Binder design against a Pasteurellaceae pseudouridine synthase

A phenylalanine on a loop of the target is the landmark of this site, and one helix of the starting binder gathers its side chains around it. The target is a Pasteurellaceae pseudouridine synthase, possibly a single domain of it, and the design is an 88-residue minibinder. All structures and binding outcomes here are computed predictions, with no affinity measurements behind them.

Target sequence: MKKYLSLIMALLAMNAIANTVMPVTPSAPIIYLSTVDTSGNILKSLNTTIYSVSNAKLNLCWEVAGMPLSAQNNVVEVMTGPERFTVIGDNNSSVDADKSGKVYTIKQVAAPAINNEFIRRCWKFDKNDPLGEYKLDVDVNGVSFPTRTFTLIK

Starting binder: MKPENYPVDLPNAKGYNLEDVLNPKAYAKLSPEEKRDAARMFILQLQAYERDLASGRLKLSPEDRAEADELFRKGIEFFRKYPPPLPQ

Structure prediction before any mutation:
């Protein structure tokens, strides 16, 4: 009870500060890409796009919010590697490589949304993936986001 | 590389990416627009967390609840100290 009431008061203070300093209602959808620590029950972003392939507890995750989402959404990811690499798909996506093996297009026609509010997609890399800088382009339901980058290191 | 899927119920707890907002050095490197996006994502995730707890959609063990509450409290303190720039 006491802790729950404290969180509500902190939320109200946060809303008041945000409304005073920055409007809370930006109209544009947003994307956030980061390396995530999956070691606990609460997944934690590490506030970086640097991914050590030696750390088995990491995932690279992006999240999209601030736009209309349904229970099933169209998602297109275009991933560009520093050299030829391999993408392993799942039953819910199609995967197409270009001739060089450096550009992959990954499509989901029925990607779920968290409470129709957030889409999250995570990728796991390992020592077989080439080190270096990658590019990621994401499109959700026809909305294209700015290109993001991430870097695999040892 | 391969995809990893996390359960839908747990994603709302995980969607609270508070480590991004707790690192002043990484935050300082963000553009003004990226800082506003970080603050907006934090606010959206906090609002979803409160709603999902109140509705019962999000069920957390006492330990996980305490960790999530602390991460959100730290995020609130962070954005009070480092507010994003106003739009021009």
């Amino acid at each position: 009870m006491k802790k729950y009431l404290s969180l509500i008061m902190a939320l109200l203070a946060m809303n008041a500060i945000a409304n005073t300093v920055m409007p809370v209602t930006p109209s544009a959808p947003i994307i956030y890409l980061s390396t995530v620590d999956t070691s606990g029950n609460i997944l934690k972003s590490l506030n970086t796009t640097i991914y050590s392939v030696s750390n088995a507890k990491l995932n690279l995750c992006w999240e999209v919010a601030g736009m209309p989402l349904s229970a099933q959404n169209n998602v297109v990811e275009v991933m560009t590697g520093p050299e030829r690499f391999t993408v392993i798909g799942d039953n819910n996506s199609s995967v197409d490589a270009d001739k060089s093996g450096k550009v992959y297009t990954i499509k989901q026609v029925a990607a779920p949304a968290i409470n129709n509010e957030f889409i999250r997609r995570c990728w796991k890399f390992d020592k077989n993936d080439p080190l270096g800088e990658y590019k990621l382009d994401v499109d959700v339901n026809g909305v294209s986001f700015p290109t993001r980058t991430f870097t695999l290191i040892k | 590389m391969k995809p990893e899927n996390y359960p839908v119920d747990l994603p709302n707890a995980k969607g609270y990416n508070l480590e991004d907002v707790l690192n002043p050095k990484a935050y300082a490197k963000l553009s003004p627009e990226e800082k506003r996006d970080a603050a907006r994502m934090f606010i959206l995730q906090l609002q979803a967390y409160e709603r999902d707890l109140a509705s019962g959609r999000l069920k957390l063990s006492p330990e996980d609840r305490a960790e999530a509450d602390e991460l959100f409290r730290k995020g609130i303190e962070f954005f009070r100290k480092y507010p994003p720039p106003l739009p021009q």

That phenylalanine is F118. Elsewhere, the binder's first residues pair with target strands at I88 and K124, and its second strand lies near target S45. Each variant is compared with the parent sequence, meaning the best design so far.

D20L changes an aspartate on the binder's second strand that hydrogen-bonds to target Y32 and S45 and, through the backbone, N47. The variant is predicted to outperform the starting design and becomes the parent sequence. Leucine only grazes S45, while binder K14 gains a backbone hydrogen bond with target N41. Shedding a charge that is costly to desolvate may outweigh the lost bonds.

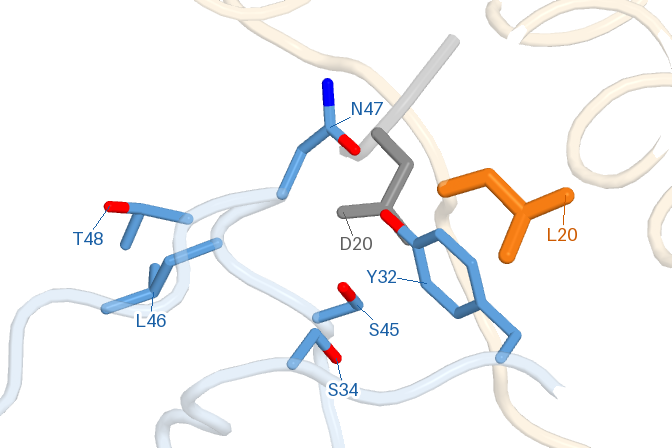
D20L near target Y32, S45 and N47, with the old side chain in gray, the new one in orange and target residues in blue. Each close-up shows one of several predicted models, with close polar atoms joined by dashes; the text follows the consensus of the predictions, so the two can differ.

E50M replaces a glutamate on the binder's second helix that rests against target L7. The mutation is predicted to be affinity-neutral and is not kept. Methionine reaches target L11 as well as L7, but the extra nonpolar contact apparently adds little.

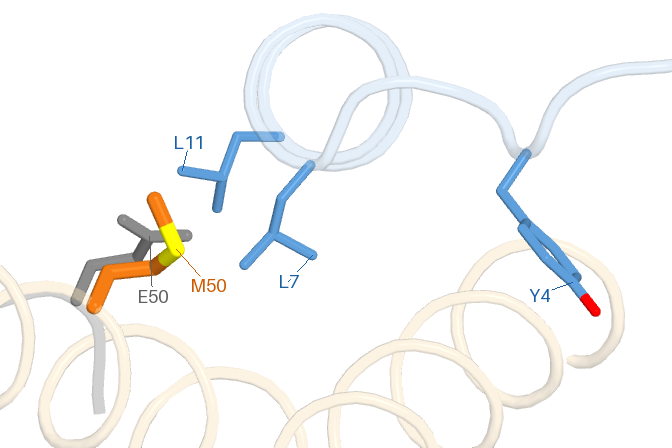
E50M beside target Y4, L7 and L11.

L44V shortens a leucine on the same helix that packs against target F118. The variant is predicted to perform worse than the parent sequence and is dropped. Valine barely reaches target A65 and F118, so it is probably too short to cover the ring, and its β-branching is also less suited to a helix.

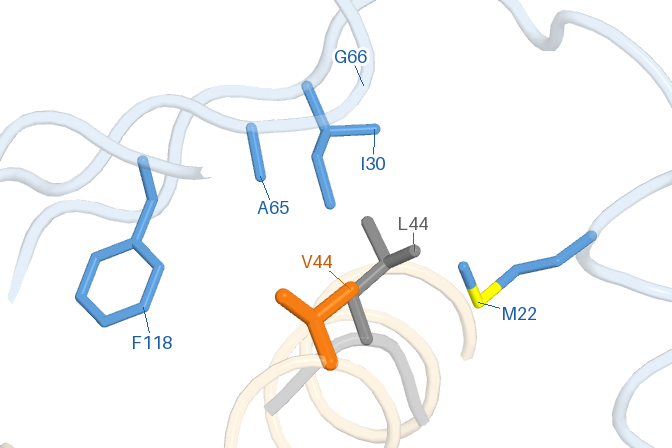
L44V with target I30, A65 and F118.

E4T alters a binder loop residue that touches target N59 and K124 and shares a backbone hydrogen bond with C122. The mutation is predicted to spare affinity and is not retained. Threonine keeps the backbone bond and hydrogen-bonds to N59, while binder Y6 loses its own bond to N59, which suggests an even trade.

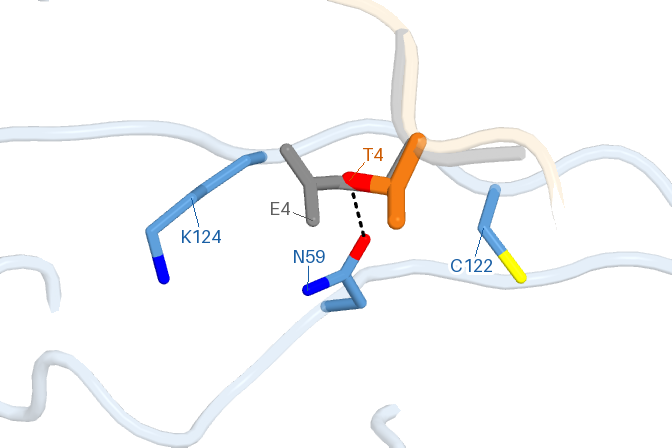
E4T with target N59, C122 and K124.

K2T sits in the binder's first strand, where lysine lies against target I88 and K124 and pairs with the K124 backbone. With threonine in place, predicted affinity holds, and the parent sequence stays. Side-chain contact with K124 goes, but the I88 contact and backbone pairing survive, which may be enough in this background.

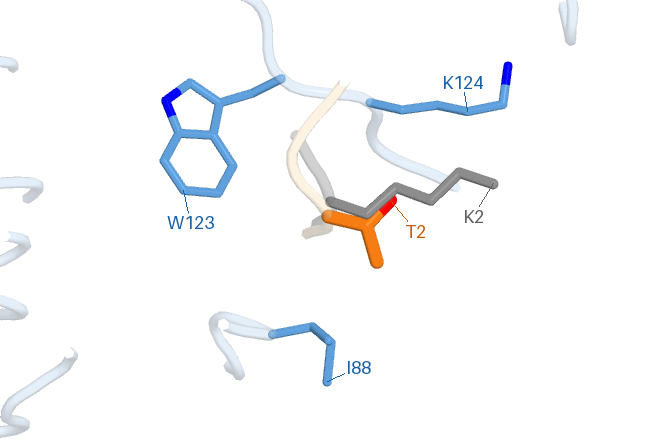
K2T with target I88, W123 and K124.

Y6E removes a binder loop tyrosine that packs against target L43 and C122 and hydrogen-bonds to N59. The modelled interface is likely worse than that of the parent sequence, and the mutation is discarded. Glutamate only brushes target L43 and R120, and binder K2, P3 and V8 lose contacts too. A flexible acid seems a poor substitute for a ring on this largely nonpolar patch.

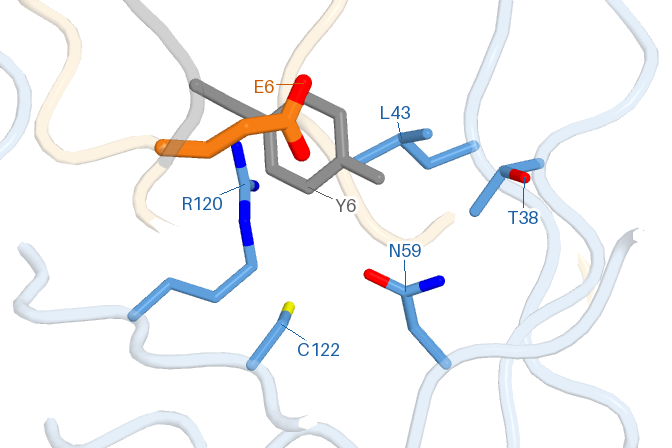
Y6E among target L43, N59, R120 and C122.

Q45R changes a glutamine on the binder's second helix that hydrogen-bonds to target E63 and touches F118. The variant is predicted to outperform the parent sequence and takes its place. Arginine forms a salt bridge with E63 and still lies against F118. Pairing the charges probably outweighs both the nearby positive charge of target R120 and the loss of a hydrogen bond from binder D52 to target N115.

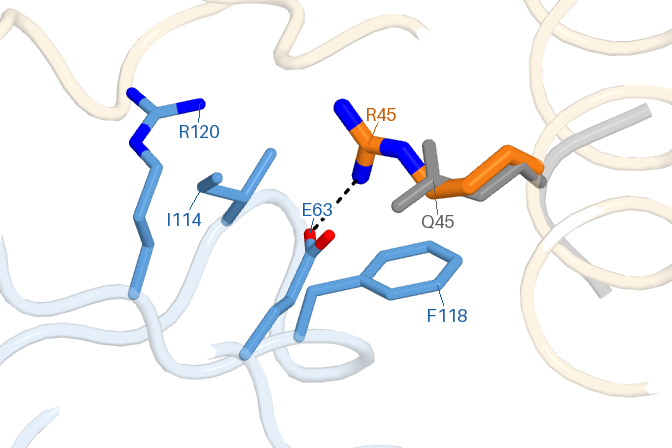
Q45R with target E63, F118 and R120.

D52E lengthens an aspartate farther along that helix, close to the like charge of target E117. The mutation is predicted to reduce affinity and is left out. Glutamate restores the N115 hydrogen bond but remains near E117, and binder K14 loses its bonds to the backbone of target T38 and G40. The regained bond may not repay those losses.

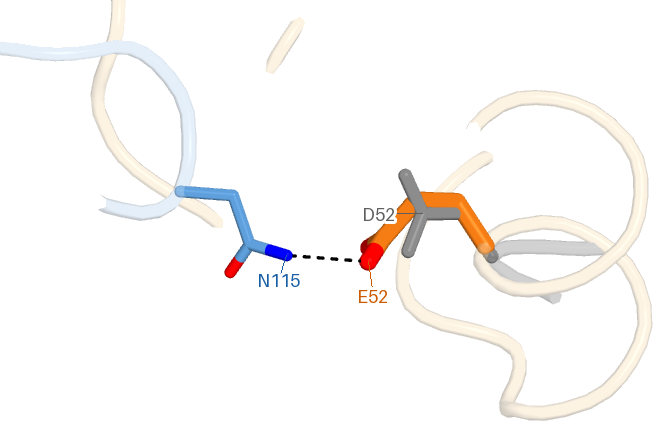
D52E beside target N115.

K2T is tested again, now on D20L+Q45R, where the lysine still contacts target I88 and K124. The variant is predicted to perform worse than the parent sequence, so lysine stays. Threonine makes the same contacts as before, while binder R45 loses packing against target E63. The local contacts do not explain the different outcome, which shows that a neutral result need not transfer between backgrounds.

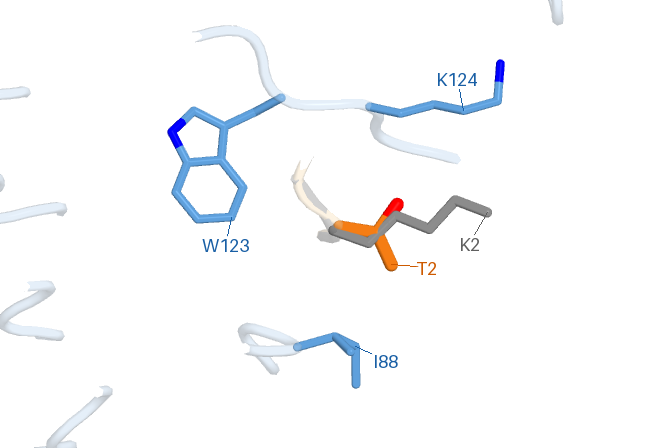
K2T on the D20L+Q45R background, with target I88, W123 and K124.

Y49K replaces a tyrosine on the binder's second helix that has no persistent contact with the target. The mutation is predicted to compromise affinity and is rejected. Lysine finds no lasting partner either, and binder N17 and L18 actually gain contacts. The interface offers no explanation, though the tyrosine might support the binder's own fold.

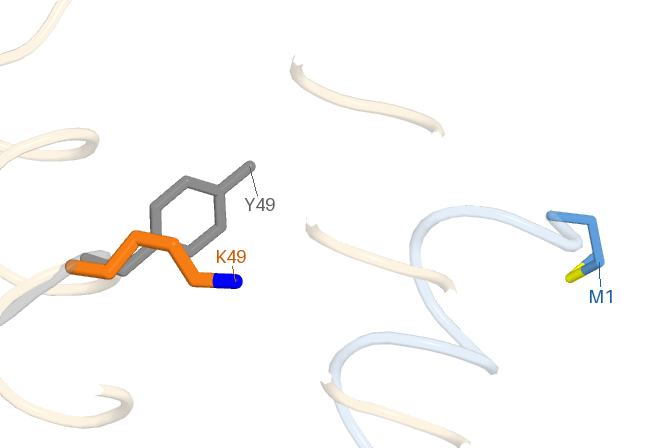
Y49K with target M1.

P3K changes a first-strand proline of the binder that rests on target D90 and W123. With lysine there, predicted affinity falls sharply, and proline is retained. Lysine gains a salt bridge to D90 and a backbone bond with target I88, but it approaches the positive target R121, and binder K2 loses its packing on I88 and K124. Repulsion and the loss of proline's rigidity may together unsettle this segment.

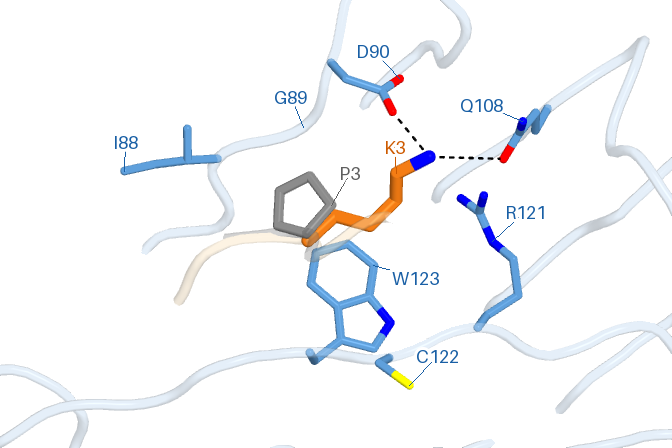
P3K with target I88, D90, R121 and W123.

E19I replaces a glutamate on the binder's second strand that, in the parent sequence, touches target Y32. The modelled interface is likely better, and the mutation is carried forward. Isoleucine packs against target I42 and forms backbone hydrogen bonds with L43 and S45, while binder G15 and N17 pair with target N41 and L43. A β-branched, nonpolar residue plausibly helps the binder settle along this strand edge.

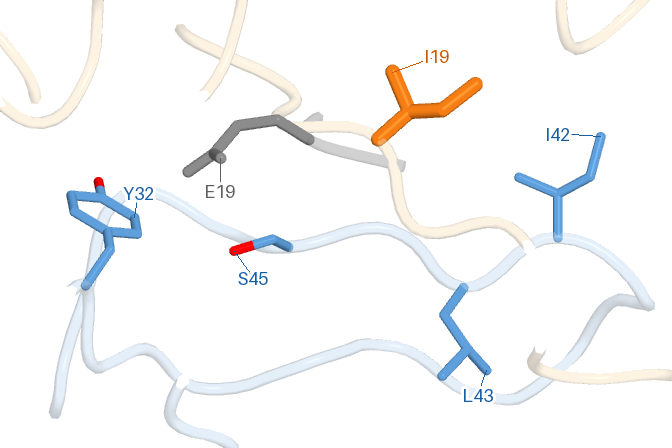
E19I with target Y32, I42, L43 and S45.

Y6I returns to the binder tyrosine that covers target L43 and C122 and bonds to N59. The variant is predicted to underperform the parent sequence by a wide margin and is dropped. Isoleucine contacts target L43, R120 and C122 but cannot make the hydrogen bond. Together with Y6E, this suggests that the site prefers tyrosine's flat ring, its hydroxyl or both, and that nonpolar bulk alone is insufficient.

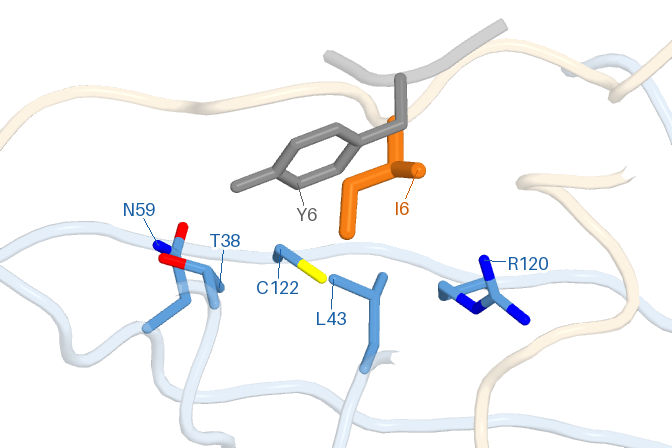
Y6I among target L43, N59, R120 and C122.

E50L revisits the binder's helical glutamate, which now touches target I8. The mutation is predicted to leave affinity about unchanged and is not adopted. Leucine contacts target L7 instead. As with methionine, a nonpolar side chain facing this N-terminal stretch of the target seems to earn nothing.

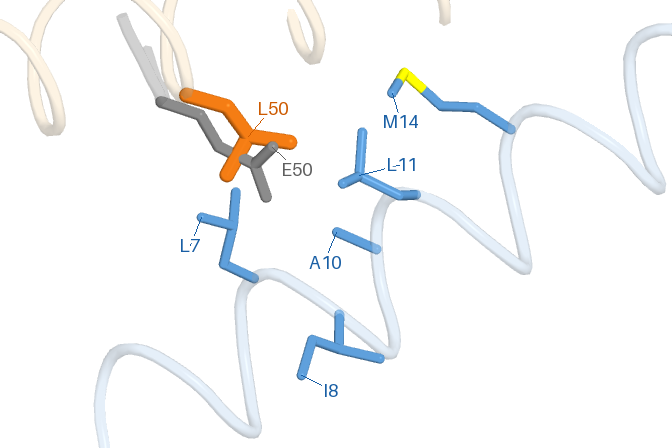
E50L near target L7, I8 and L11.

L18M changes a leucine on the binder's second strand that packs against target L43, S45 and R120. The variant is predicted to perform better than the parent sequence and replaces it. Methionine keeps L43 and R120, gives up S45 and reaches target V36 and E63. Its longer, unbranched chain probably fits the space between these residues more closely.

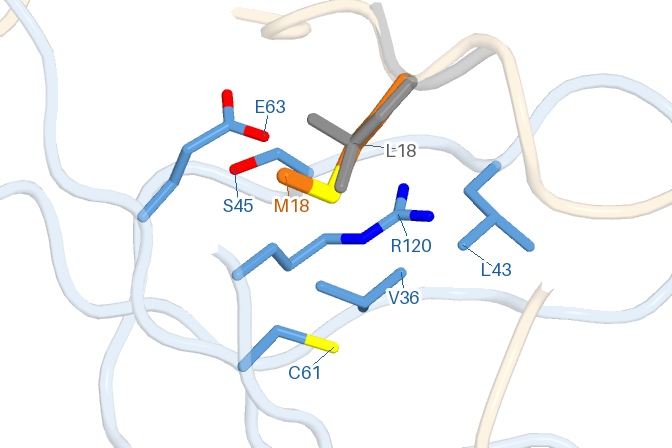
L18M with target V36, L43, E63 and R120.

D64Y replaces an aspartate on the binder's third helix that touches and hydrogen-bonds to target N41. The mutation is predicted to weaken binding and is not kept. Tyrosine packs against target N41 and I42 without that bond, and binder K14 and G15 lose their backbone bonds to N41. The bulky ring may disturb the polar network around this asparagine.

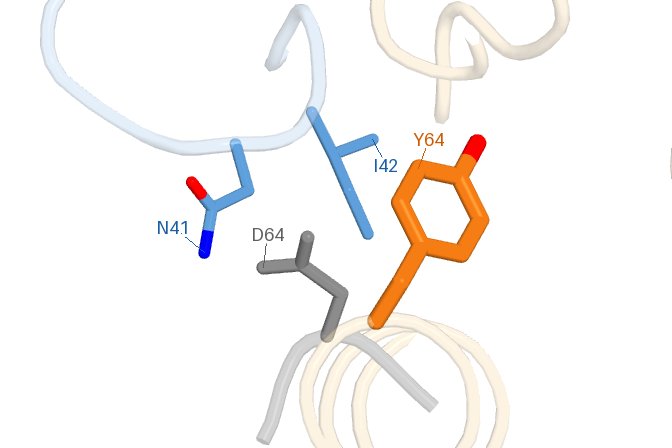
D64Y beside target N41 and I42.

F79L alters a phenylalanine on the binder's third helix that makes no stable contact with the target. With leucine in its place, predicted affinity holds, and the parent sequence is unchanged. Leucine also stays clear of the target, consistent with a position outside the interface.

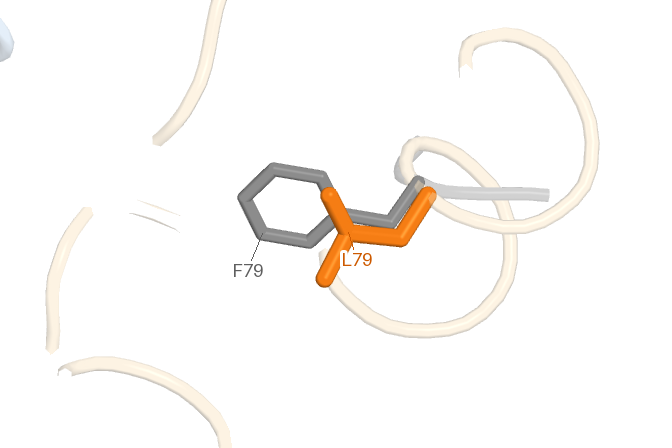
F79L, with no target residue close enough to be drawn.

The best design overall is L18M+E19I+D20L+Q45R. It is predicted to bind far better than the starting design, and its interface is modelled with confidence.

Final binder: MKPENYPVDLPNAKGYNMILVLNPKAYAKLSPEEKRDAARMFILRLQAYERDLASGRLKLSPEDRAEADELFRKGIEFFRKYPPPLPQ

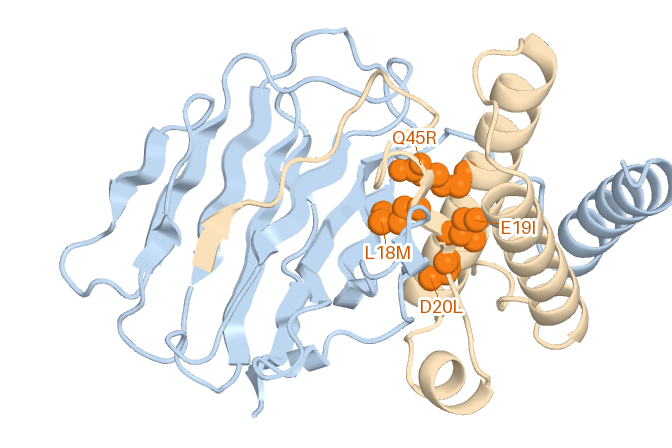
The final complex, with the target in pale blue, the binder in pale orange and the side chains that differ from the start as orange spheres.

The predictions favor a binder that pairs its backbone with target N41, L43 and S45 and carries nonpolar side chains along that strand: methionine at binder position 18 reaching target V36, isoleucine at 19 against target I42, and leucine at 20 beside target Y32. Target F118 is best served by a full-length leucine at binder position 44, and target E63 by arginine at 45. At the binder's N-terminus, the models favor keeping K2 and P3 against target I88, K124 and W123, and Y6 across target L43, C122 and N59. Binder D64 suits target N41 better than a large ring does.

The predictions argue against shortening binder L44, lengthening D52 near target E117, placing lysine at position 3 beside target R121, or assuming that Y49 is free to change because it lacks steady contacts. Binder positions 4, 50 and 79 tolerate the substitutions tried, with no predicted gain. A new salt bridge or hydrogen bond appears worthwhile only when the surrounding packing and backbone pairing largely survive it.